# Substitutions in a minibinder against ParE

The target is the plasmid stabilization system protein ParE from unclassified Roseateles.

Target sequence: MKVAFSRVAQTELFDILIRIFHENPFAARKMRKEFFRKLSLLAFQPGLGTRGEDFETRETFVKGRYRIVYRVEDEVLWIARIIHTARLWPPG

Starting binder sequence: NDEEKEELIKEFVEALKRLLGDPSPELKERIARKFIELAKKRGGSPSSIESLPRFIERLFGVPVTVQ

Structure prediction before any mutation:
């Protein structure tokens, strides 16, 4: 199954990875590989995620810190959003 | 050092292309600008800073302006 990113999701993933890269380029490589692995699994088994807030979307998580919001349309895995979840839970 | 950082940037950009496929022109420019900003902020050598936009431009086919 092909993976396609919305324009927003492309930007969101890049912003996540470049932010990590500024702190530690090797950590950014590791996180990029985690995203690739998760997206590959989703393309193979899109039912792995749970139903999202919208009727048409599902959700899954990378490392418990990033939420991937996606849908399947015509055998394409459409990535709608990639959201940093820890931003809502700031460590004091 | 600058050389090690440039190799990591190159690898990162190449890996992003494989992950995202063919990025939009807008995203390519965003990527180029962010890496130029990073190079400027870290105080890299003038030649290192000037060569990075050309490298990114070649890799993505996106015009990049260094200021």
């Amino acid at each position: 199954m092909k993976v396609a990113f919305s324009r927003v999701a492309q930007t969101e993933l890049f912003d996540i990875l470049i932010r990590i890269f500024h702190e530690n380029p090797f950590a950014a490589r590791k996180m990029r590989k985690e995203f690739f692995r998760k997206l590959s699994l989703l393309a193979f088994q899109p039912g792995l995620g749970t139903r999202g807030e919208d009727f048409e979307t599902r959700e899954t998580f990378v490392k418990g810190r990033y939420r991937i919001v996606y849908r399947v349309e015509d055998e394409v895995l459409w990535i709608a959003r990639i959201i940093h979840t820890a931003r809502l839970w700031p460590p004091g | 050092n600058d050389e090690e950082k440039e190799e990591l940037i190159k690898e990162f950009v190449e890996a992003l292309k494989r992950l995202l496929g063919d990025p939009s022109p807008e995203l390519k420019e965003r990527i180029a600008r962010k890496f130029i900003e990073l190079a400027k902020k870290r105080g890299g050598s003038p030649s290192s800073i000037e060569s990075l936009p050309r490298f990114i431009e070649r890799l993505f086919g996106v015009p990049v302006t260094v200021q």

All structures and outcomes here are computed predictions, and no affinity has been measured.

1. The first mutant carries Leu27→Ile, Arg30→Tyr and Leu38→Val in the binder's second helix, and predicted binding is essentially unchanged. Ile27 leaves target Gln10 and Phe14 for Arg7. Tyr30 keeps target Thr11, loses Phe14 and replaces the salt bridge to Asp15 with a hydrogen bond. Val38 stays against target His22 but trades Phe21 for Ile18. The new contacts may roughly offset the old. The starting design remains the baseline, the best so far, on which each mutant is built.

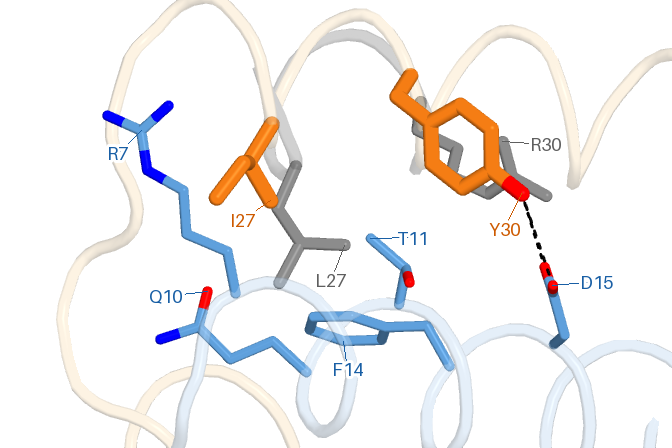
Arg30→Tyr and Leu27→Ile near target Arg7, Gln10, Thr11, Phe14 and Asp15, with old side chains gray, new ones orange and target residues blue. Dashes in these pictures mark polar contacts in a single prediction; the description keeps to bonds found in a majority of the models.

2. Combining Ala15→Leu in the first helix with Leu27→Glu and Leu38→Ile in the second reduces predicted binding. The mutant cannot be placed reliably on the target, so only the old contacts offer clues. Leucine may crowd the spot where Ala15 meets target Arg32, and glutamate puts a charge where Leu27 covered target Phe14. Ile38 is a milder change beside target Phe21 and His22, but none can be singled out.

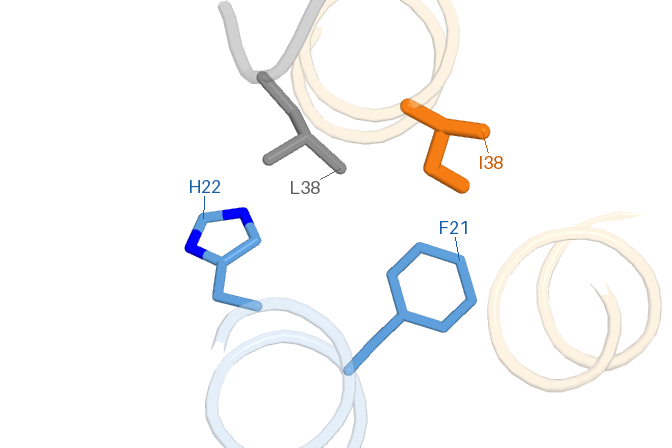
Leu38→Ile beside target Phe21 and His22, with the mutant laid onto the earlier design's pose.

3. With Leu16→Met in the first helix and Glu26→Ala and Ile31→Val in the second, predicted binding stays about the same. Leu16 touched only target Phe14, whereas flexible Met16 also reaches Leu13, Leu17 and Arg32. Val31 keeps target Phe14 and adds Ile18, while Ala26 gives up the salt bridge to target Arg7. Either the bridge matters little or the extra packing compensates. The baseline stays.

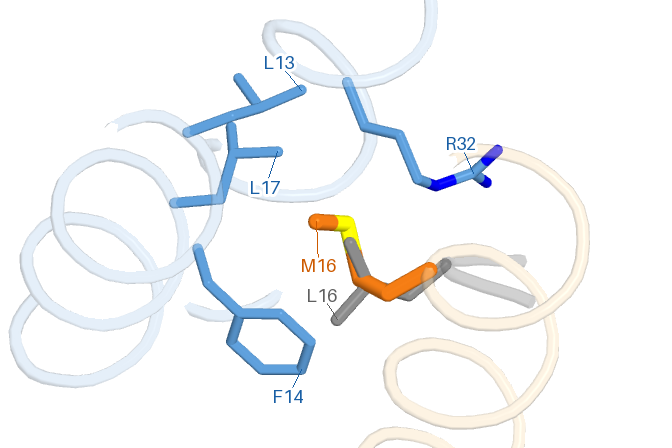
Leu16→Met among target Leu13, Phe14, Leu17 and Arg32.

4. Glu4→Asp, Leu16→Val and Leu20→Met, all in the first helix, leave predicted binding effectively unchanged. Position 4 has no lasting target contact in either form. The shorter Val16 loses target Phe14 and only grazes Leu17 and Arg32, though binder Phe12 now reaches that target ring. Met20 sits against target Phe5, Gln10 and Leu13 as leucine did, suggesting that this site accepts another nonpolar chain of similar size. The mutant is not adopted.

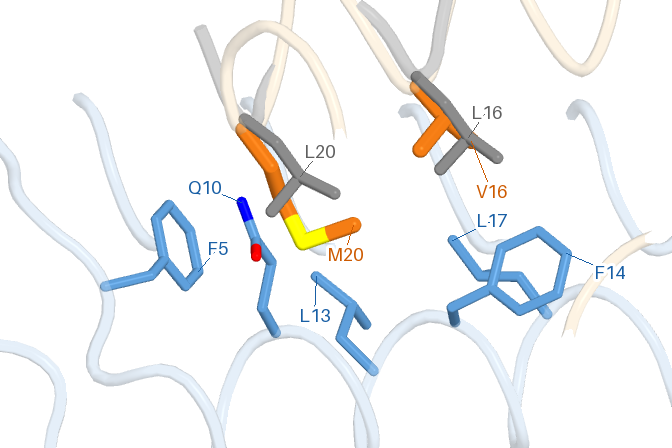
Leu20→Met and Leu16→Val with target Phe5, Gln10, Leu13, Phe14 and Leu17.

5. The next mutant has Leu8→Tyr and Leu20→Tyr in the first helix and Leu27→Ala in the second. Predicted binding is reduced, and no dependable pose emerges. Leu8 lay against target Phe21, Pro25 and Phe26, and Leu20 against target Phe5, Gln10 and Leu13. Rigid rings may fit these sites poorly, while alanine probably leaves a gap over target Phe14. Their separate effects are unknown.

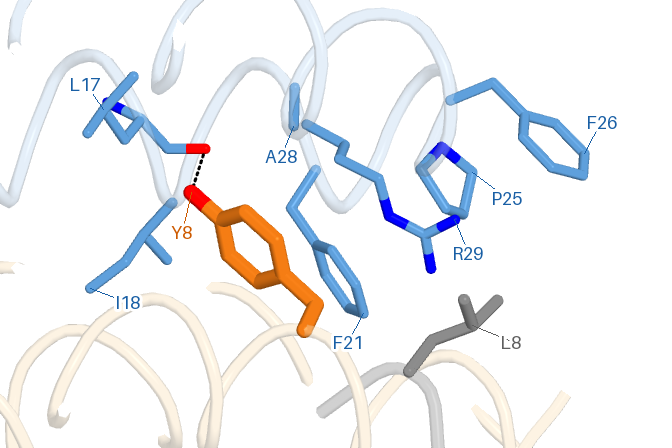
Leu8→Tyr with surrounding target residues, including Phe21, Pro25, Phe26 and Arg29.

6. Leu27→Ile, Ile31→Lys and Phe35→Ser together lower predicted binding, again leaving the pose uncertain. These second-helix positions covered target Gln10, Phe14, Ile18 and Phe21. Because Ile27 was tolerated in mutant 1, suspicion falls on the other two: lysine brings a charge to target Phe14, and serine removes the ring that rested on target Ile18 and Phe21.

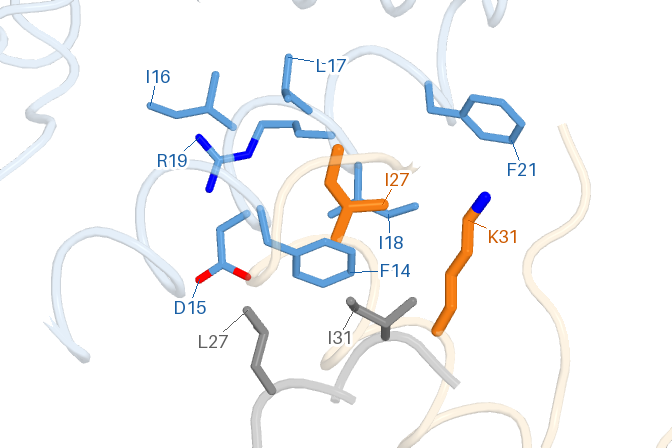
Ile31→Lys and Leu27→Ile near target Phe14, Asp15 and Ile18, with the mutant laid onto the earlier design's pose.

7. On its own, Leu8→Glu in the first helix improves predicted binding. Glutamate loses target Phe26 but still lies against Phe21 and Pro25. Further along, binder Phe12 gains target Ala28 and Arg29, and binder Leu16 gains target Leu17. The helix may be seating better, and an acid plausibly suits the neighborhood of target Arg29, although Glu8 forms no salt bridge in this model. This mutant becomes the baseline.

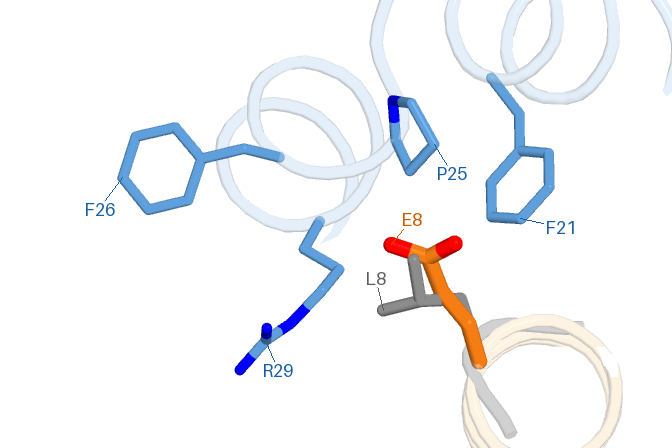
Leu8→Glu beside target Phe21, Pro25, Phe26 and Arg29.

8. Ser24→Gln, in the loop between the first two helices, reduces predicted binding. The backbone of Ser24 made a hydrogen bond to target Gln10, whereas Gln24 leans on target Arg7. Binder Lys34 picks up target Asp15, but binder Leu27 loses target Phe14 and binder Arg30 loses its salt bridge to target Asp15. The longer side chain seems to unsettle the start of the second helix.

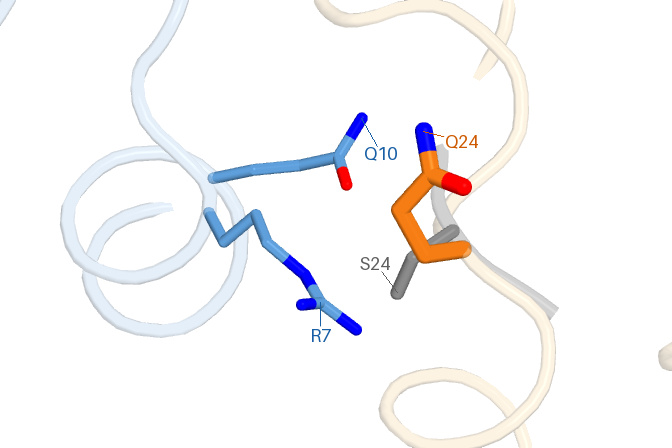
Ser24→Gln near target Arg7 and Gln10.

9. Pro23→Met in the loop joins Ile31→Met and Arg42→Trp in the second helix, and predicted binding is improved. Little changes at these sites: position 23 still skims target Gln10, position 31 still rests on target Phe14, and Trp42 has no persistent contact where arginine brushed target Pro25. Binder Phe12 shifts from target Ala28 and Arg29 to Phe14, and binder Leu16 loses target Leu17. The contacts do not explain the gain or assign it to one substitution. All three enter the baseline.

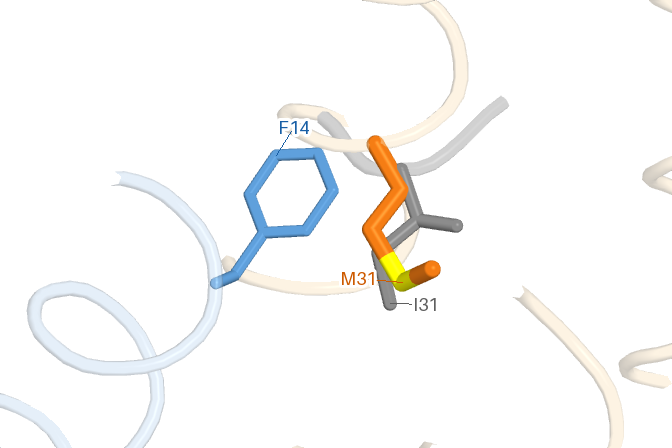
Ile31→Met against target Phe14.

10. After Pro53→Ala in the third helix, predicted binding is greatly improved. Neither residue holds a contact with the target. Proline lacks the backbone NH that helices use for hydrogen bonding, so alanine may steady the fold and help position the binding helices. Binder Phe12 returns to target Ala28 and Arg29 while leaving Phe14 and Ile18, binder Leu16 regains target Leu17, and binder Ser24 loses its backbone bond to target Gln10. Ala53 is carried forward.

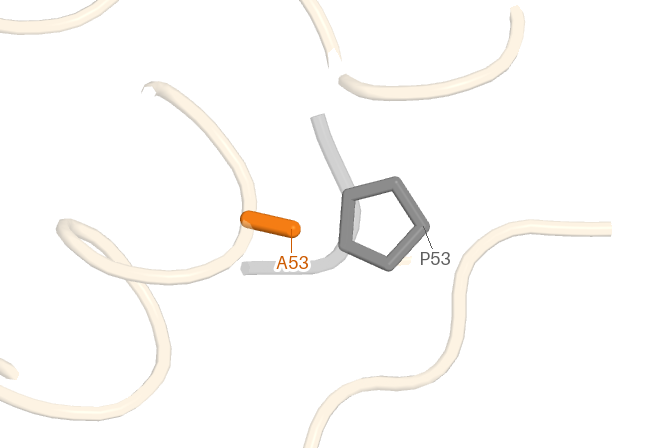
Pro53→Ala, with no target residue close enough to be drawn.

11. Arg30→His in the second helix leads to reduced predicted binding. Arginine lay along target Thr11 and Phe14 and made a salt bridge to Asp15. Histidine keeps target Phe14 and hydrogen bonds to Asp15, but leaves Thr11 to binder Leu27. Contacts with target Phe21, Arg29 and Arg32 also slip along the first helix. Since uncharged Tyr30 was tolerated in mutant 1, histidine's shorter reach may matter as well as the lost charge.

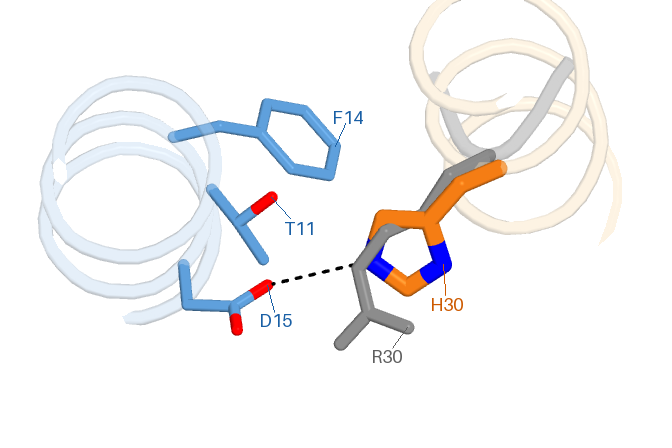
Arg30→His with target Thr11, Phe14 and Asp15.

12. The mutant with Phe12→Tyr in the first helix, Met23→Phe in the loop and Lys41→His in the second helix shows sharply reduced predicted binding. Tyr12 keeps target Leu17 and Phe21, trades Ala28 and Arg29 for Phe14, and hydrogen bonds to the backbone of target Ile18. Phe23 loses a faint contact with target Gln10, while His41 packs and hydrogen bonds with target His22. Binder Glu8, Ile9 and Leu16 all shed contacts, so the added hydroxyl may displace the first helix, though it is not tested alone.

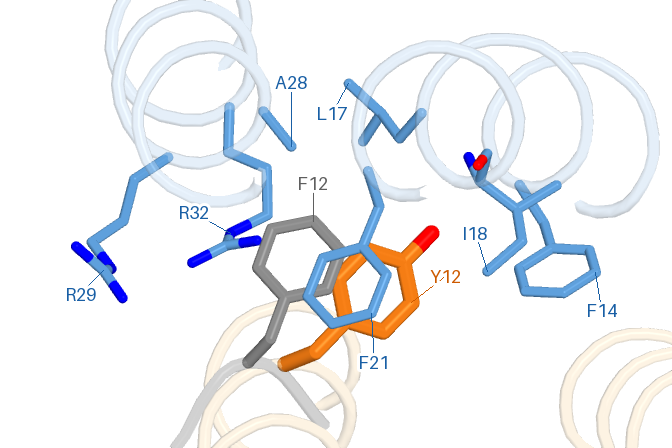
Phe12→Tyr among target Phe14, Leu17, Ile18, Phe21, Ala28, Arg29 and Arg32.

13. Tested singly, Leu38→Val leaves predicted binding about where it was. Valine retains target Phe21 and His22 and adds Ile18, while binder Leu19 loses target Arg32 and binder Glu26 loses its bridge to target Arg7. A smaller nonpolar side chain appears adequate at this end of the second helix. The baseline keeps leucine.

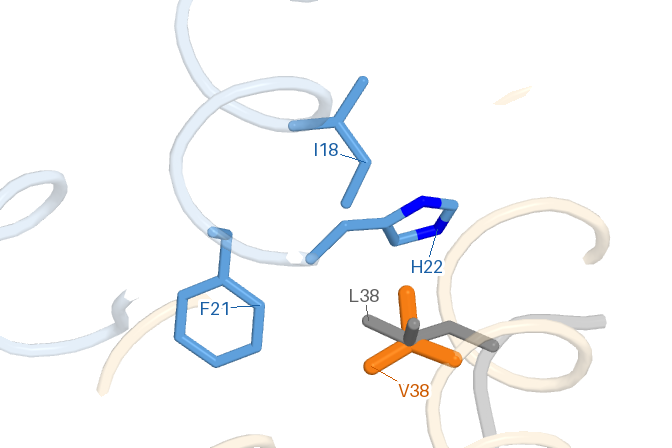
Leu38→Val beside target Ile18, Phe21 and His22.

14. Leu20→Asp, at the end of the first helix, strongly reduces predicted binding. Leucine packed against target Gln10 and Leu13, with a backbone hydrogen bond to Gln10. Aspartate bonds to that glutamine but provides neither packing contact, and binder Lys34 and Phe35 both lose target Phe14. Given that methionine was tolerated in mutant 4, the likely problem is a short, charged group at a site needing nonpolar cover.

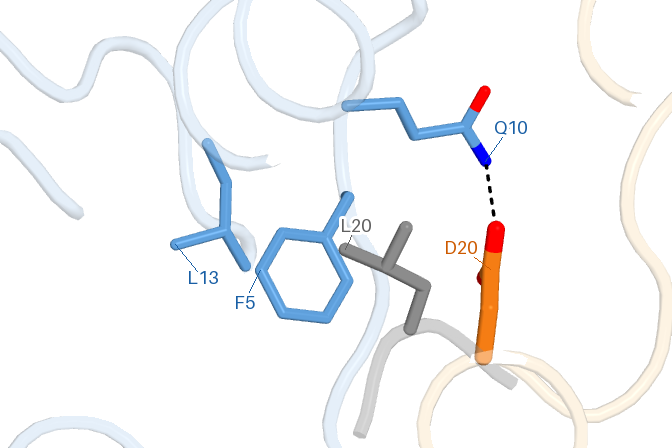
Leu20→Asp near target Phe5, Gln10 and Leu13.

15. With Leu19→Tyr in the first helix, predicted binding is much reduced. Leucine nestled among target Leu13, Arg32, Phe35 and Phe36. Of these, tyrosine keeps only Phe36, reaching instead to target Phe5 and Leu39. Binder Phe12, Leu16 and Leu20 each lose an interaction, despite new polar links from binder Glu11 to target Arg32 and binder Lys41 to target His22. The ring is probably too large to sit where leucine does.

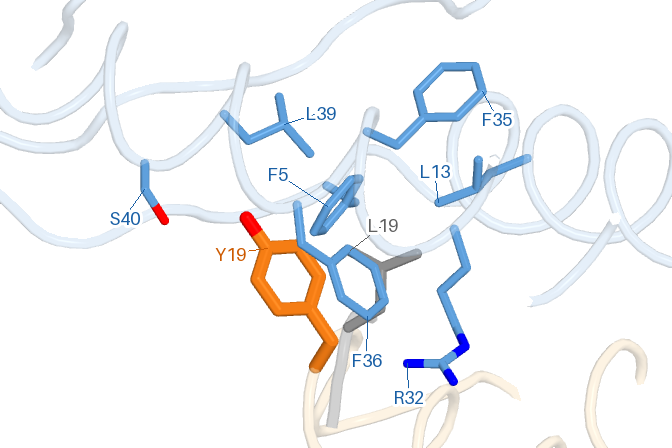
Leu19→Tyr with target Phe5, Leu13, Arg32, Phe35, Phe36 and Leu39.

16. Ile56→Leu in the third helix makes no appreciable difference to predicted binding. Neither side chain engages the target, and exchanging these similar nonpolar residues presumably preserves the fold. The baseline retains isoleucine.

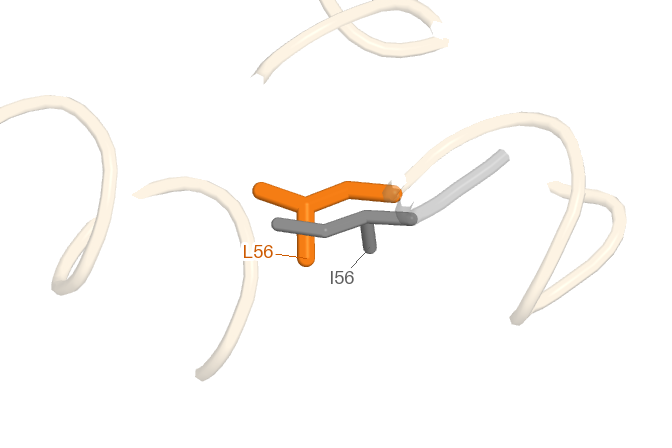
Ile56→Leu, with no target residue near enough to appear.

17. Ser24→Ala in the loop, with Arg30→Gly and Leu38→Tyr in the second helix, greatly reduces predicted binding. Ala24 loses serine's light contacts with target Arg7 and Gln10. Gly30 gives up target Thr11, Phe14 and the Asp15 salt bridge, and binder Leu27 also loses target Phe14. Tyr38 keeps target Phe21 and His22. Glycine is the likeliest cause, since it removes a well-engaged side chain and tends to weaken helices, but this mutant cannot isolate it.

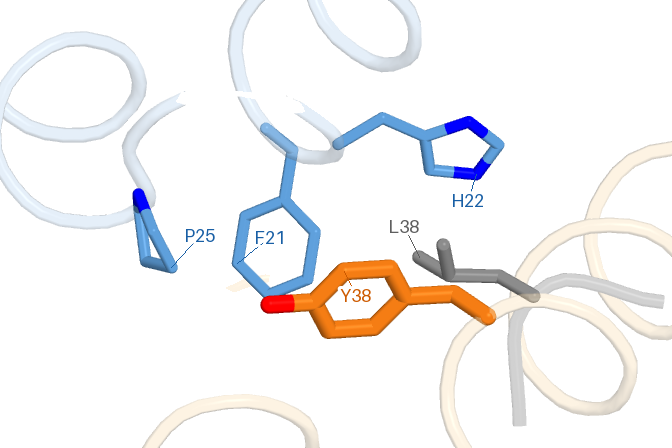
Leu38→Tyr beside target Phe21, His22 and Pro25.

The best design is mutant 10, which carries Leu8→Glu, Pro23→Met, Ile31→Met, Arg42→Trp and Pro53→Ala. Its predicted binding is greatly improved over the start, and its interface is modelled with confidence. In this final model, binder Glu8 also forms a salt bridge with target Arg29, and binder Trp42 rests on target Phe21 and Pro25.

Final binder sequence: NDEEKEEEIKEFVEALKRLLGDMSPELKERMARKFIELAKKWGGSPSSIESLARFIERLFGVPVTVQ

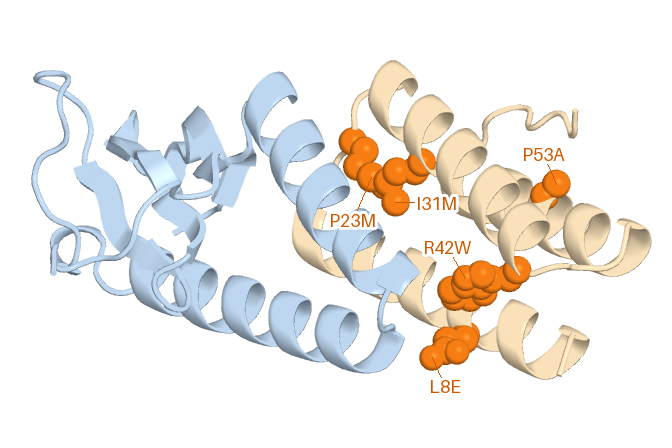
The whole final complex, with the target pale blue, the binder pale orange and side chains that differ from the start shown as orange spheres.

The predictions favor a binder whose two helices cover ParE's nonpolar patch of Leu13, Phe14, Leu17, Ile18 and Phe21. On the binder's first helix, they favor phenylalanine at 12, leucine at 19, and leucine or methionine at 20, with more freedom among nonpolar residues at 16. On the second, nonpolar side chains at 27, 31 and 35 cover target Phe14, and leucine or valine at 38 meets target Phe21 and His22.

Around that patch, the models prefer glutamate at binder position 8 near target Arg29, arginine at 30 facing target Asp15, and serine over glutamine at 24. Away from the interface, alanine in place of proline at 53 gives the largest predicted gain, possibly by supporting the fold.

The clearest substitutions to avoid in the binder are tyrosine at 19, aspartate at 20 and histidine at 30. Tyrosine at 12, glycine at 30, and charged or small polar residues at 27, 31 and 35 are also suspect, though tested only in combinations. In these predictions, a new hydrogen bond does not make up for disturbed nonpolar packing.